Scientist: The target is CutA, the divalent-cation tolerance protein. Its binding site spans helices, strands and loops, and the binder is an antibody Fv.

Target: MAKKPIIIMVMCASRKEARRIADRLLIKRLVACANIVSGVESKFWWEGKIDSASETLLMMKTVKANFKKVEAAVLSLHSYEIPEIIAAPITAGSKSYFSWIEKSVRA

Starting antibody: VH: QITLKESGPTLVKPTQTLTLTCTVSGFSLSSYGINWIRQPPGKALEWLGVILYMDEKYYNAAFMSRLTITKDNSKNQVVLTMNNMDPVDTATYYCARPDKPHQRRYLGYWGQGTLVTVSS VL: DIQMTQSPSSLSASVGDRVTITCKASQDGNVPVAWYQQKPGKAPKLLIYDDDDRATGVPDRFSGSGYGTDFTFTISSLQPEDIATYFCQQLYNYRATFGQGTKLEIK

Backbone model:
Amino acid sequence: MAKKPIIIMVMCASRKEARRIADRLLIKRLVACANIVSGVESKFWWEGKIDSASETLLMMKTVKANFKKVEAAVLSLHSYEIPEIIAAPITAGSKSYFSWIEKSVRA
Amino acid sequence: QITLKESGPTLVKPTQTLTLTCTVSGFSLSSYGINWIRQPPGKALEWLGVILYMDEKYYNAAFMSRLTITKDNSKNQVVLTMNNMDPVDTATYYCARPDKPHQRRYLGYWGQGTLVTVSS
Amino acid sequence: DIQMTQSPSSLSASVGDRVTITCKASQDGNVPVAWYQQKPGKAPKLLIYDDDDRATGVPDRFSGSGYGTDFTFTISSLQPEDIATYFCQQLYNYRATFGQGTKLEIK
Repeated sequence: MAKKPIIIMVMCASRKEARRIADRLLIKRLVACANIVSGVESKFWWEGKIDSASETLLMMKTVKANFKKVEAAVLSLHSYEIPEIIAAPITAGSKSYFSWIEKSVRA
Repeated sequence: QITLKESGPTLVKPTQTLTLTCTVSGFSLSSYGINWIRQPPGKALEWLGVILYMDEKYYNAAFMSRLTITKDNSKNQVVLTMNNMDPVDTATYYCARPDKPHQRRYLGYWGQGTLVTVSS
Repeated sequence: DIQMTQSPSSLSASVGDRVTITCKASQDGNVPVAWYQQKPGKAPKLLIYDDDDRATGVPDRFSGSGYGTDFTFTISSLQPEDIATYFCQQLYNYRATFGQGTKLEIK
């Protein structure tokens, strides 16, 4: 359970922000890898209206045991007051890739 | 038009409690956090604390034992309360809001400031 | 908390000069810096955010850069209206820290 692989998704205000957060988490061995996707069109409710923004998706792979540490680090670094930080279990993948994730991080 | 205005007493005696009100217009306190910053005459800016738009509060460790920030969204008011005032607390007090929605880092809108003098 | 140390504390320069102000963080919080201009008797005005982005309406003679703990603010060609005190600011772990300021005068 503690070593269960997860994806963590963080929505960032910019590519610069996503890179800063990814680099910090990689250096601390809290995540095994990060994918940065620019040009995300976000639509959401804000002040009673549907609003939109251009955002950057930061997607990371790590182990479940690291979620709280990743969350704390993102909260300290992120420019939003309430950043989107959500996780999903990785239900299937190659054994060698899962082993690599586990070996790449500190739990 | 986005405005912030600080109001309250301009003279406070040592040991008294300071209460300042930041009244905002042109935006909702449910959408932006409000920071308090002070500046002693001729000196640097000092961040005091923030109340975030979802009501979480953070304070400068040097002041947290005597500092309280509260808000009332329906009145468009954020209130700074600072106990046990001392002459070294003489400063211009500002409230400020982030430049863009959702973010907390860059203070793009400031009130004009109010000078609070603490003396006998 | 992260301390921000600016240098120089005061500076005198001629119209047209290139002016450089530096700000050093006490540790690498991996967060960007903002720069503010404050004219006598006025509230601070945001000039540069996210290390190097200009706020709306800010002339392009103002620029910022930085990496790690070392941040630089530059006025490429000093104008008479640039007389002010300049502050750097960093926000880490929900708490903002300002540099002590650099007073800029025109000789």

Colleague: Every structure and binding outcome here comes from computation rather than experiment. Antibody residues carry HC or LC for heavy or light chain, and unprefixed residues are CutA's. Numbering is sequential along each chain.

Scientist: What happens with HC Q103H and LC N93I?

Colleague: This mutant is predicted to bind better and becomes the reference, the design that later mutants build on and are compared with. In CDR-H3, glutamine only grazes the target, whereas histidine hydrogen-bonds to S79 and packs against S79 and Y80. The CDR-L3 isoleucine still touches S76 but loses asparagine's backbone hydrogen bond. The histidine ring may supply the gain, though neither mutation is isolated.

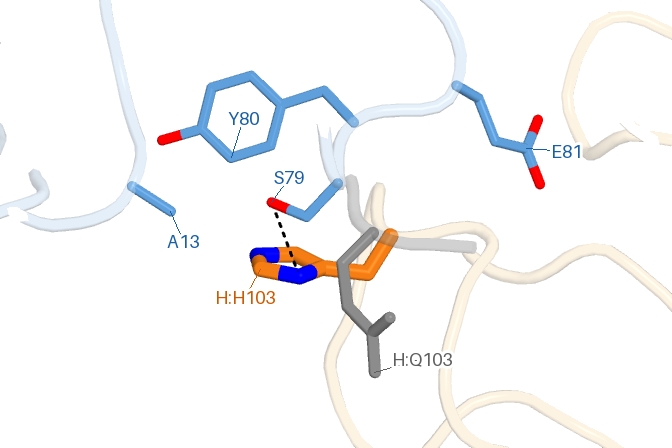
HC Q103H near A13, S79, Y80 and E81, with the old side chain gray, the new one orange and target residues blue. Here and below, any dashes link polar atoms that lie close in one sampled model; the discussion ignores those that don't recur across predictions.

Scientist: And HC R105L with LC P32Y?

Colleague: Predicted binding is far worse. In the reference, HC R105 hydrogen-bonds to the backbone of S76, L77 and H78, while LC P32 rests against R20. Leucine's side chain cannot donate such bonds, and tyrosine is much bulkier than proline, but the mutant has no reliable modelled placement to reveal the cause.

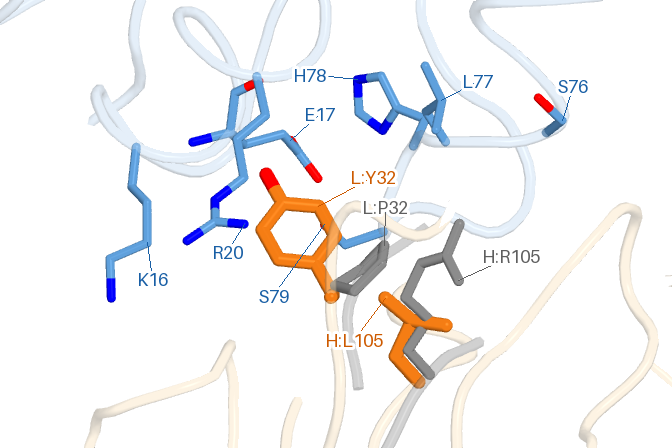
HC R105L and LC P32Y with K16, E17, R20 and S76 through S79.

Scientist: How about HC Y32S and LC Y92L?

Colleague: They are predicted to leave binding about the same. Serine gives up a faint contact with E81, and leucine packs against S76 as tyrosine does. Some hydrogen bonds elsewhere disappear, yet neither ring seems essential. The reference stays.

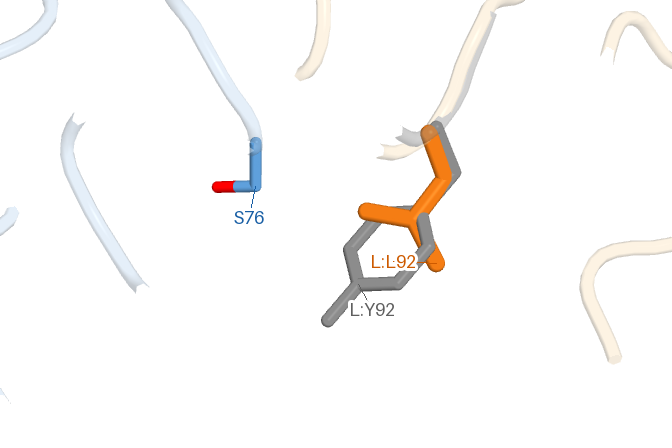
LC Y92L beside S76.

Scientist: What do HC L52K and LC P32Q do?

Colleague: That pair is predicted to bind far worse. It replaces the leucine lying against E81 and the proline against R20 with flexible polar residues. Lysine might seem a natural partner for E81, but no dependable arrangement emerges, so the cause remains open.

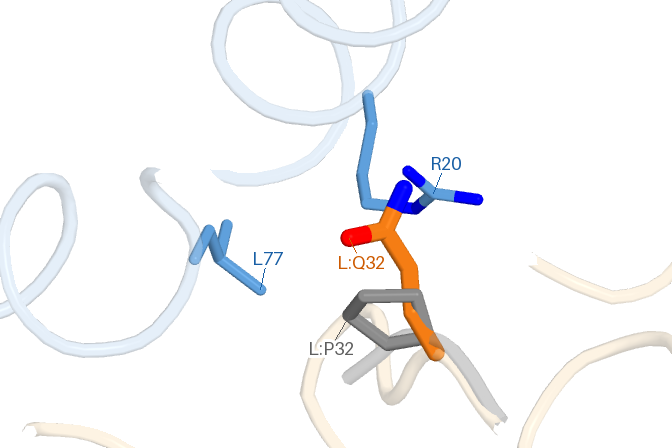
LC P32Q near R20 and L77, with the mutant laid onto the reference's pose.

Scientist: And HC R105E alone?

Colleague: It is predicted to bind worse. Glutamate still touches S79 but loses arginine's hydrogen bonds to the target backbone and brings negative charge close to E17. Repulsion and lost hydrogen-bond donors probably both contribute.

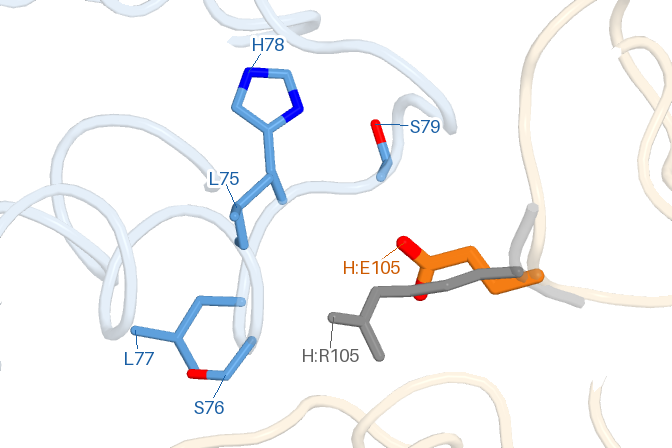
HC R105E beside L75 through S79.

Scientist: What about HC Y32F with LC L91T?

Colleague: Expected binding is essentially unchanged, and neither is kept. Before and after, the HC residue only brushes E81 and the LC residue only brushes S76, so there seems little interaction to lose.

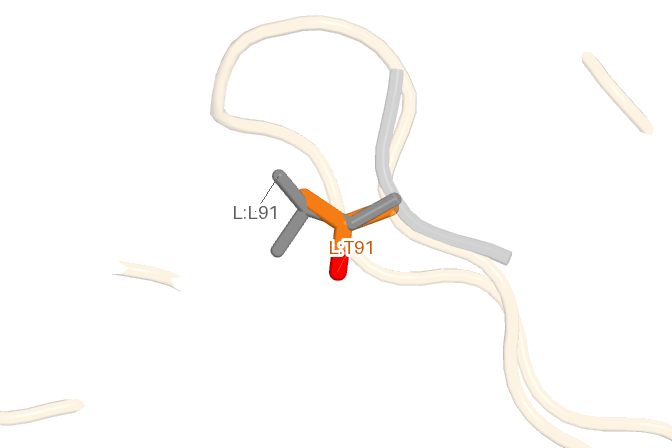
LC L91T, with no target residue close enough to draw.

Scientist: How do HC Y53F and HC H103D fare?

Colleague: The mutant is predicted to bind worse. Phenylalanine preserves tyrosine's packing against W46, E81 and I82, and its backbone bond to E81. Aspartate loses histidine's bond to S79 and its packing on Y80, and sits near acidic E81. That points toward the aspartate, without proving it responsible.

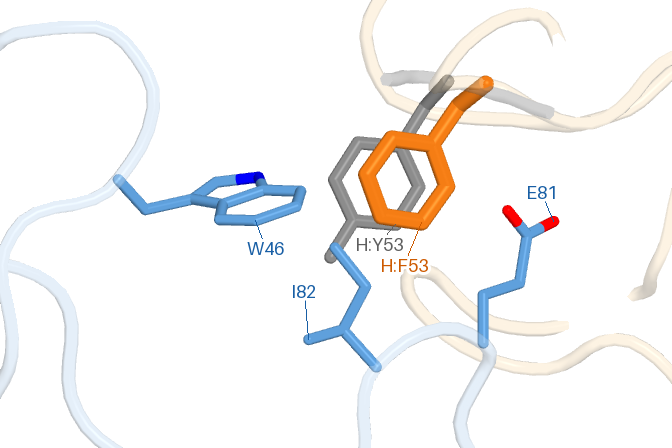
HC Y53F with W46, E81 and I82.

Scientist: And LC L91Q?

Colleague: Predicted binding hardly moves, so the reference stands. Glutamine, like leucine, merely skims S76, suggesting that this peripheral position tolerates polar and nonpolar side chains alike.

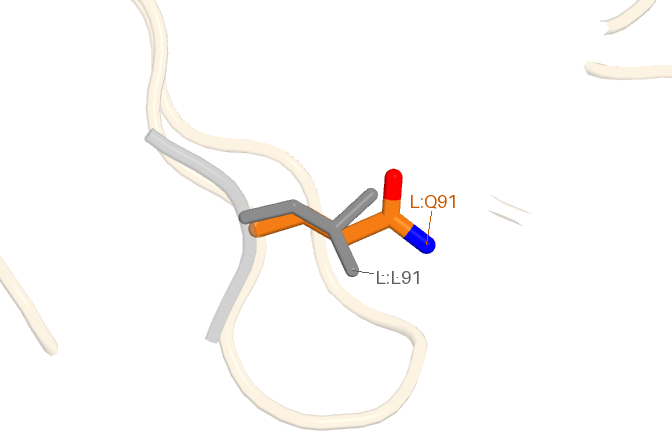
LC L91Q, with no target residue within drawing range.

Scientist: What does HC R105Y do?

Colleague: With tyrosine, the antibody is predicted to bind worse. It retains hydrogen bonds to the L77 and H78 backbone but loses the one to S76, and HC contacts with W46, E81 and I82 slip elsewhere. Arginine's charge may matter here, since backbone carbonyls at a helix's end favor a positive neighbor.

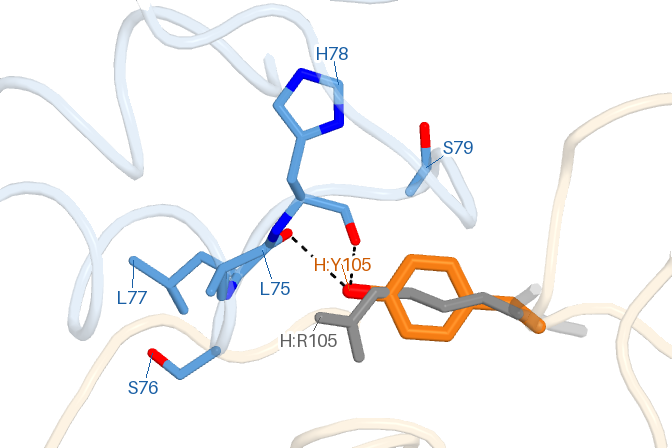
HC R105Y beside L75 through S79.

Scientist: And HC R105V together with LC G29D?

Colleague: Together they are predicted to bind worse. Short, nonpolar valine touches S79 but makes none of arginine's hydrogen bonds. LC D29 gains a backbone hydrogen bond to R24, which glycine scarcely contacts, but apparently that does not compensate.

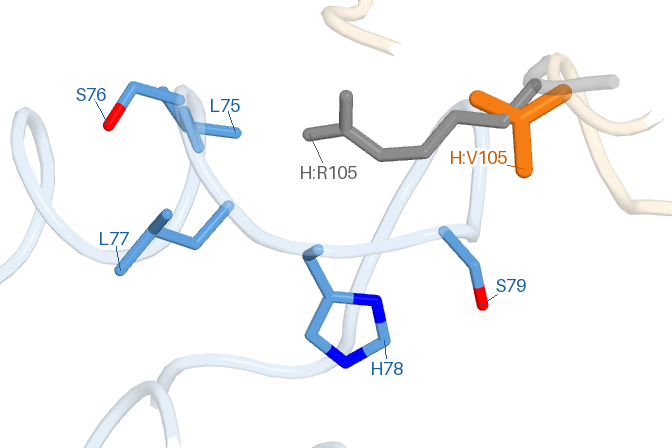
HC R105V beside L75 through S79.

Scientist: What comes of HC G33A and LC Y94F?

Colleague: Binding is predicted to be worse. Alanine loses glycine's backbone hydrogen bond to E81, perhaps because its methyl group hinders close approach. Phenylalanine lacks tyrosine's hydroxyl and loses the bond to the E81 backbone. Either loss could contribute.

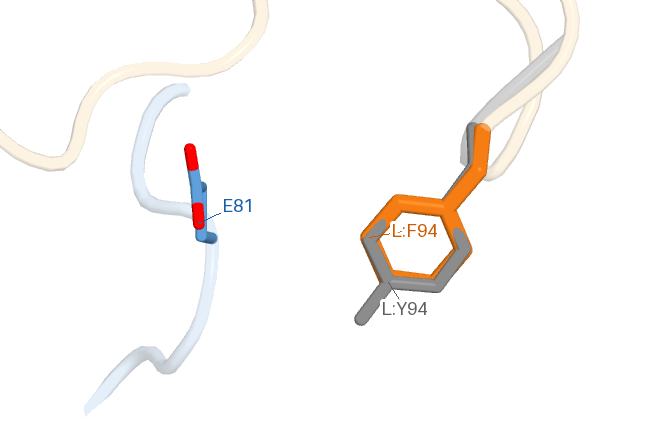
LC Y94F beside E81.

Scientist: How about HC H102R?

Colleague: This one is predicted to bind better and becomes the reference. Arginine keeps histidine's packing on W46 and its backbone pairing with E81, while adding contact with F44 and a salt bridge to D51. As the only mutation, it earns the credit. Its long side chain seems well suited to lying along aromatic rings while delivering positive charge to an acid.

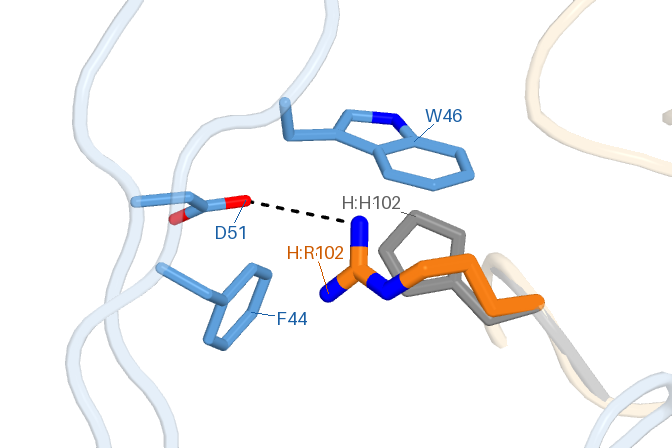
HC H102R with F44, W46 and D51.

Scientist: And LC V31T with LC Y94N?

Colleague: The pair is predicted to bind about equally well and is not carried forward. Threonine settles against L77, which valine only grazes, while asparagine loses tyrosine's bond to the E81 backbone. The effects may cancel, or that bond may be dispensable.

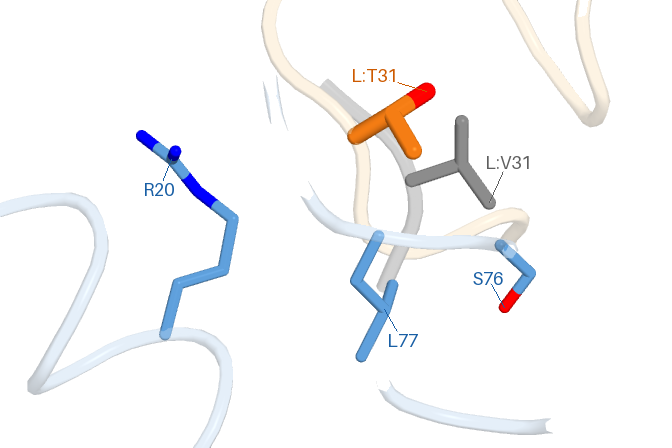
LC V31T near R20, S76 and L77.

Scientist: What about LC G29E and LC I93N?

Colleague: They are predicted to bind better, and both enter the reference. Glutamate forms a salt bridge with R24, which glycine cannot offer. Asparagine, the starting residue, gives up isoleucine's contact with L75 but restores the backbone pairing with S76. Nearby, HC R104 gains packing while HC R105 loses its bonds to S76 and H78. Either mutation could drive the gain.

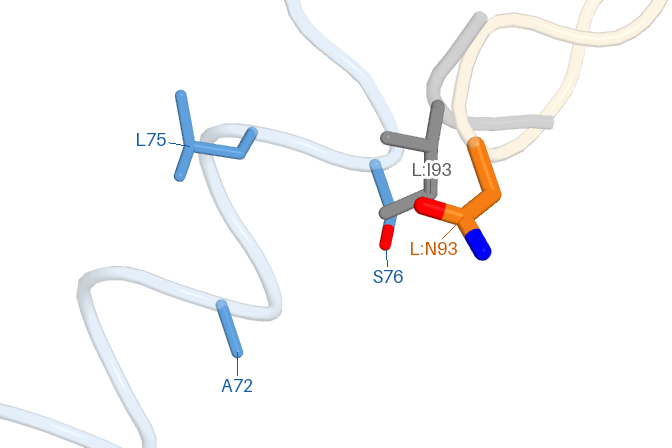
LC I93N near A72, L75 and S76.

Scientist: What happens with HC R102D and HC R105Y?

Colleague: The prediction is far worse binding. Aspartate keeps the W46 contact and E81 backbone pairing, and even bonds to the I82 backbone, but loses F44 and the D51 salt bridge. Tyrosine loses the bond to L77 and hardly reaches S79. Removing positive charge near acidic target residues plausibly hurts at both positions.

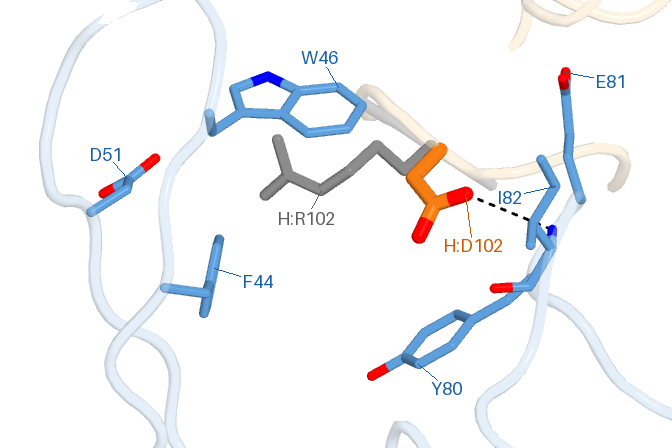
HC R102D with F44, W46, D51, Y80, E81 and I82.

Scientist: And HC S31F with HC L52D?

Colleague: This mutant is predicted to bind far worse. Phenylalanine lies against W46 and E47 but forfeits serine's hydrogen bonds to them. Aspartate loses leucine's packing on E81 and may repel it, which would fit the loss of backbone bonds from HC G33 and HC Y53 to that residue. Their separate costs are unknown.

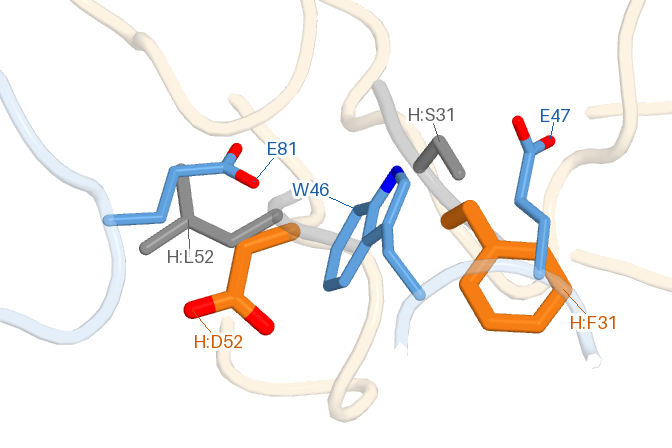
HC S31F and HC L52D with W46, E47 and E81.

Scientist: Which design ranks highest overall?

Colleague: The one carrying HC H102R, HC Q103H and LC G29E, with LC N93 as at the start. It is predicted to bind far better than the starting antibody, and its interface is modelled with confidence.

Its sequence: VH: QITLKESGPTLVKPTQTLTLTCTVSGFSLSSYGINWIRQPPGKALEWLGVILYMDEKYYNAAFMSRLTITKDNSKNQVVLTMNNMDPVDTATYYCARPDKPRHRRYLGYWGQGTLVTVSS VL: DIQMTQSPSSLSASVGDRVTITCKASQDENVPVAWYQQKPGKAPKLLIYDDDDRATGVPDRFSGSGYGTDFTFTISSLQPEDIATYFCQQLYNYRATFGQGTKLEIK

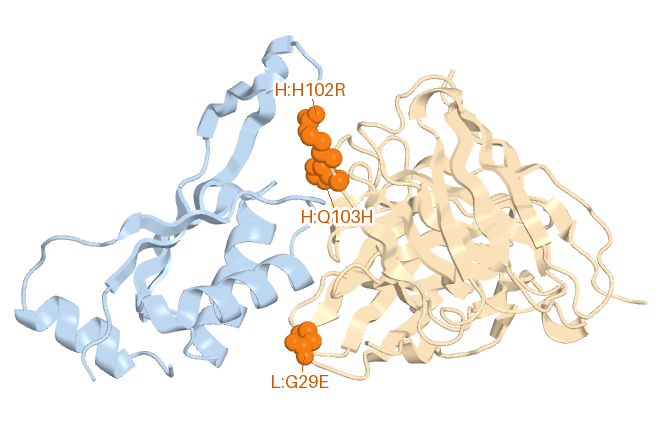
The whole final complex, with CutA pale blue, the antibody pale orange and side chains that differ from the start as orange spheres.

Scientist: So what does this target want from a binder?

Colleague: The predictions favor a positively charged CDR-H3, with the clearest evidence for HC R102 reaching past F44 and W46 to D51, and HC R105 at the helix end around L77. Between them, HC H103 lays a ring against Y80, and HC R104, never varied, hydrogen-bonds to the target backbone.

Around W46, E47 and E81, they favor small, polar HC S31, glycine at HC position 33, nonpolar HC L52 and an aromatic ring at HC position 53, though that evidence comes from contacts and paired mutations. The basic patch of K16, R20 and R24 is matched by acids, namely LC E29 and the unvaried aspartates from LC D50 to LC D53. LC N93 pairs with the S76 backbone, while HC position 32 and LC position 91 seem permissive.

The predictions argue against replacing HC R105 or placing acids at HC positions 52, 102 and 103. They also suggest caution with LC P32, although it changes only alongside other mutations. Overall, they favor positive charge toward D51, negative charge toward the basic helix and undisturbed backbone hydrogen bonds around E81.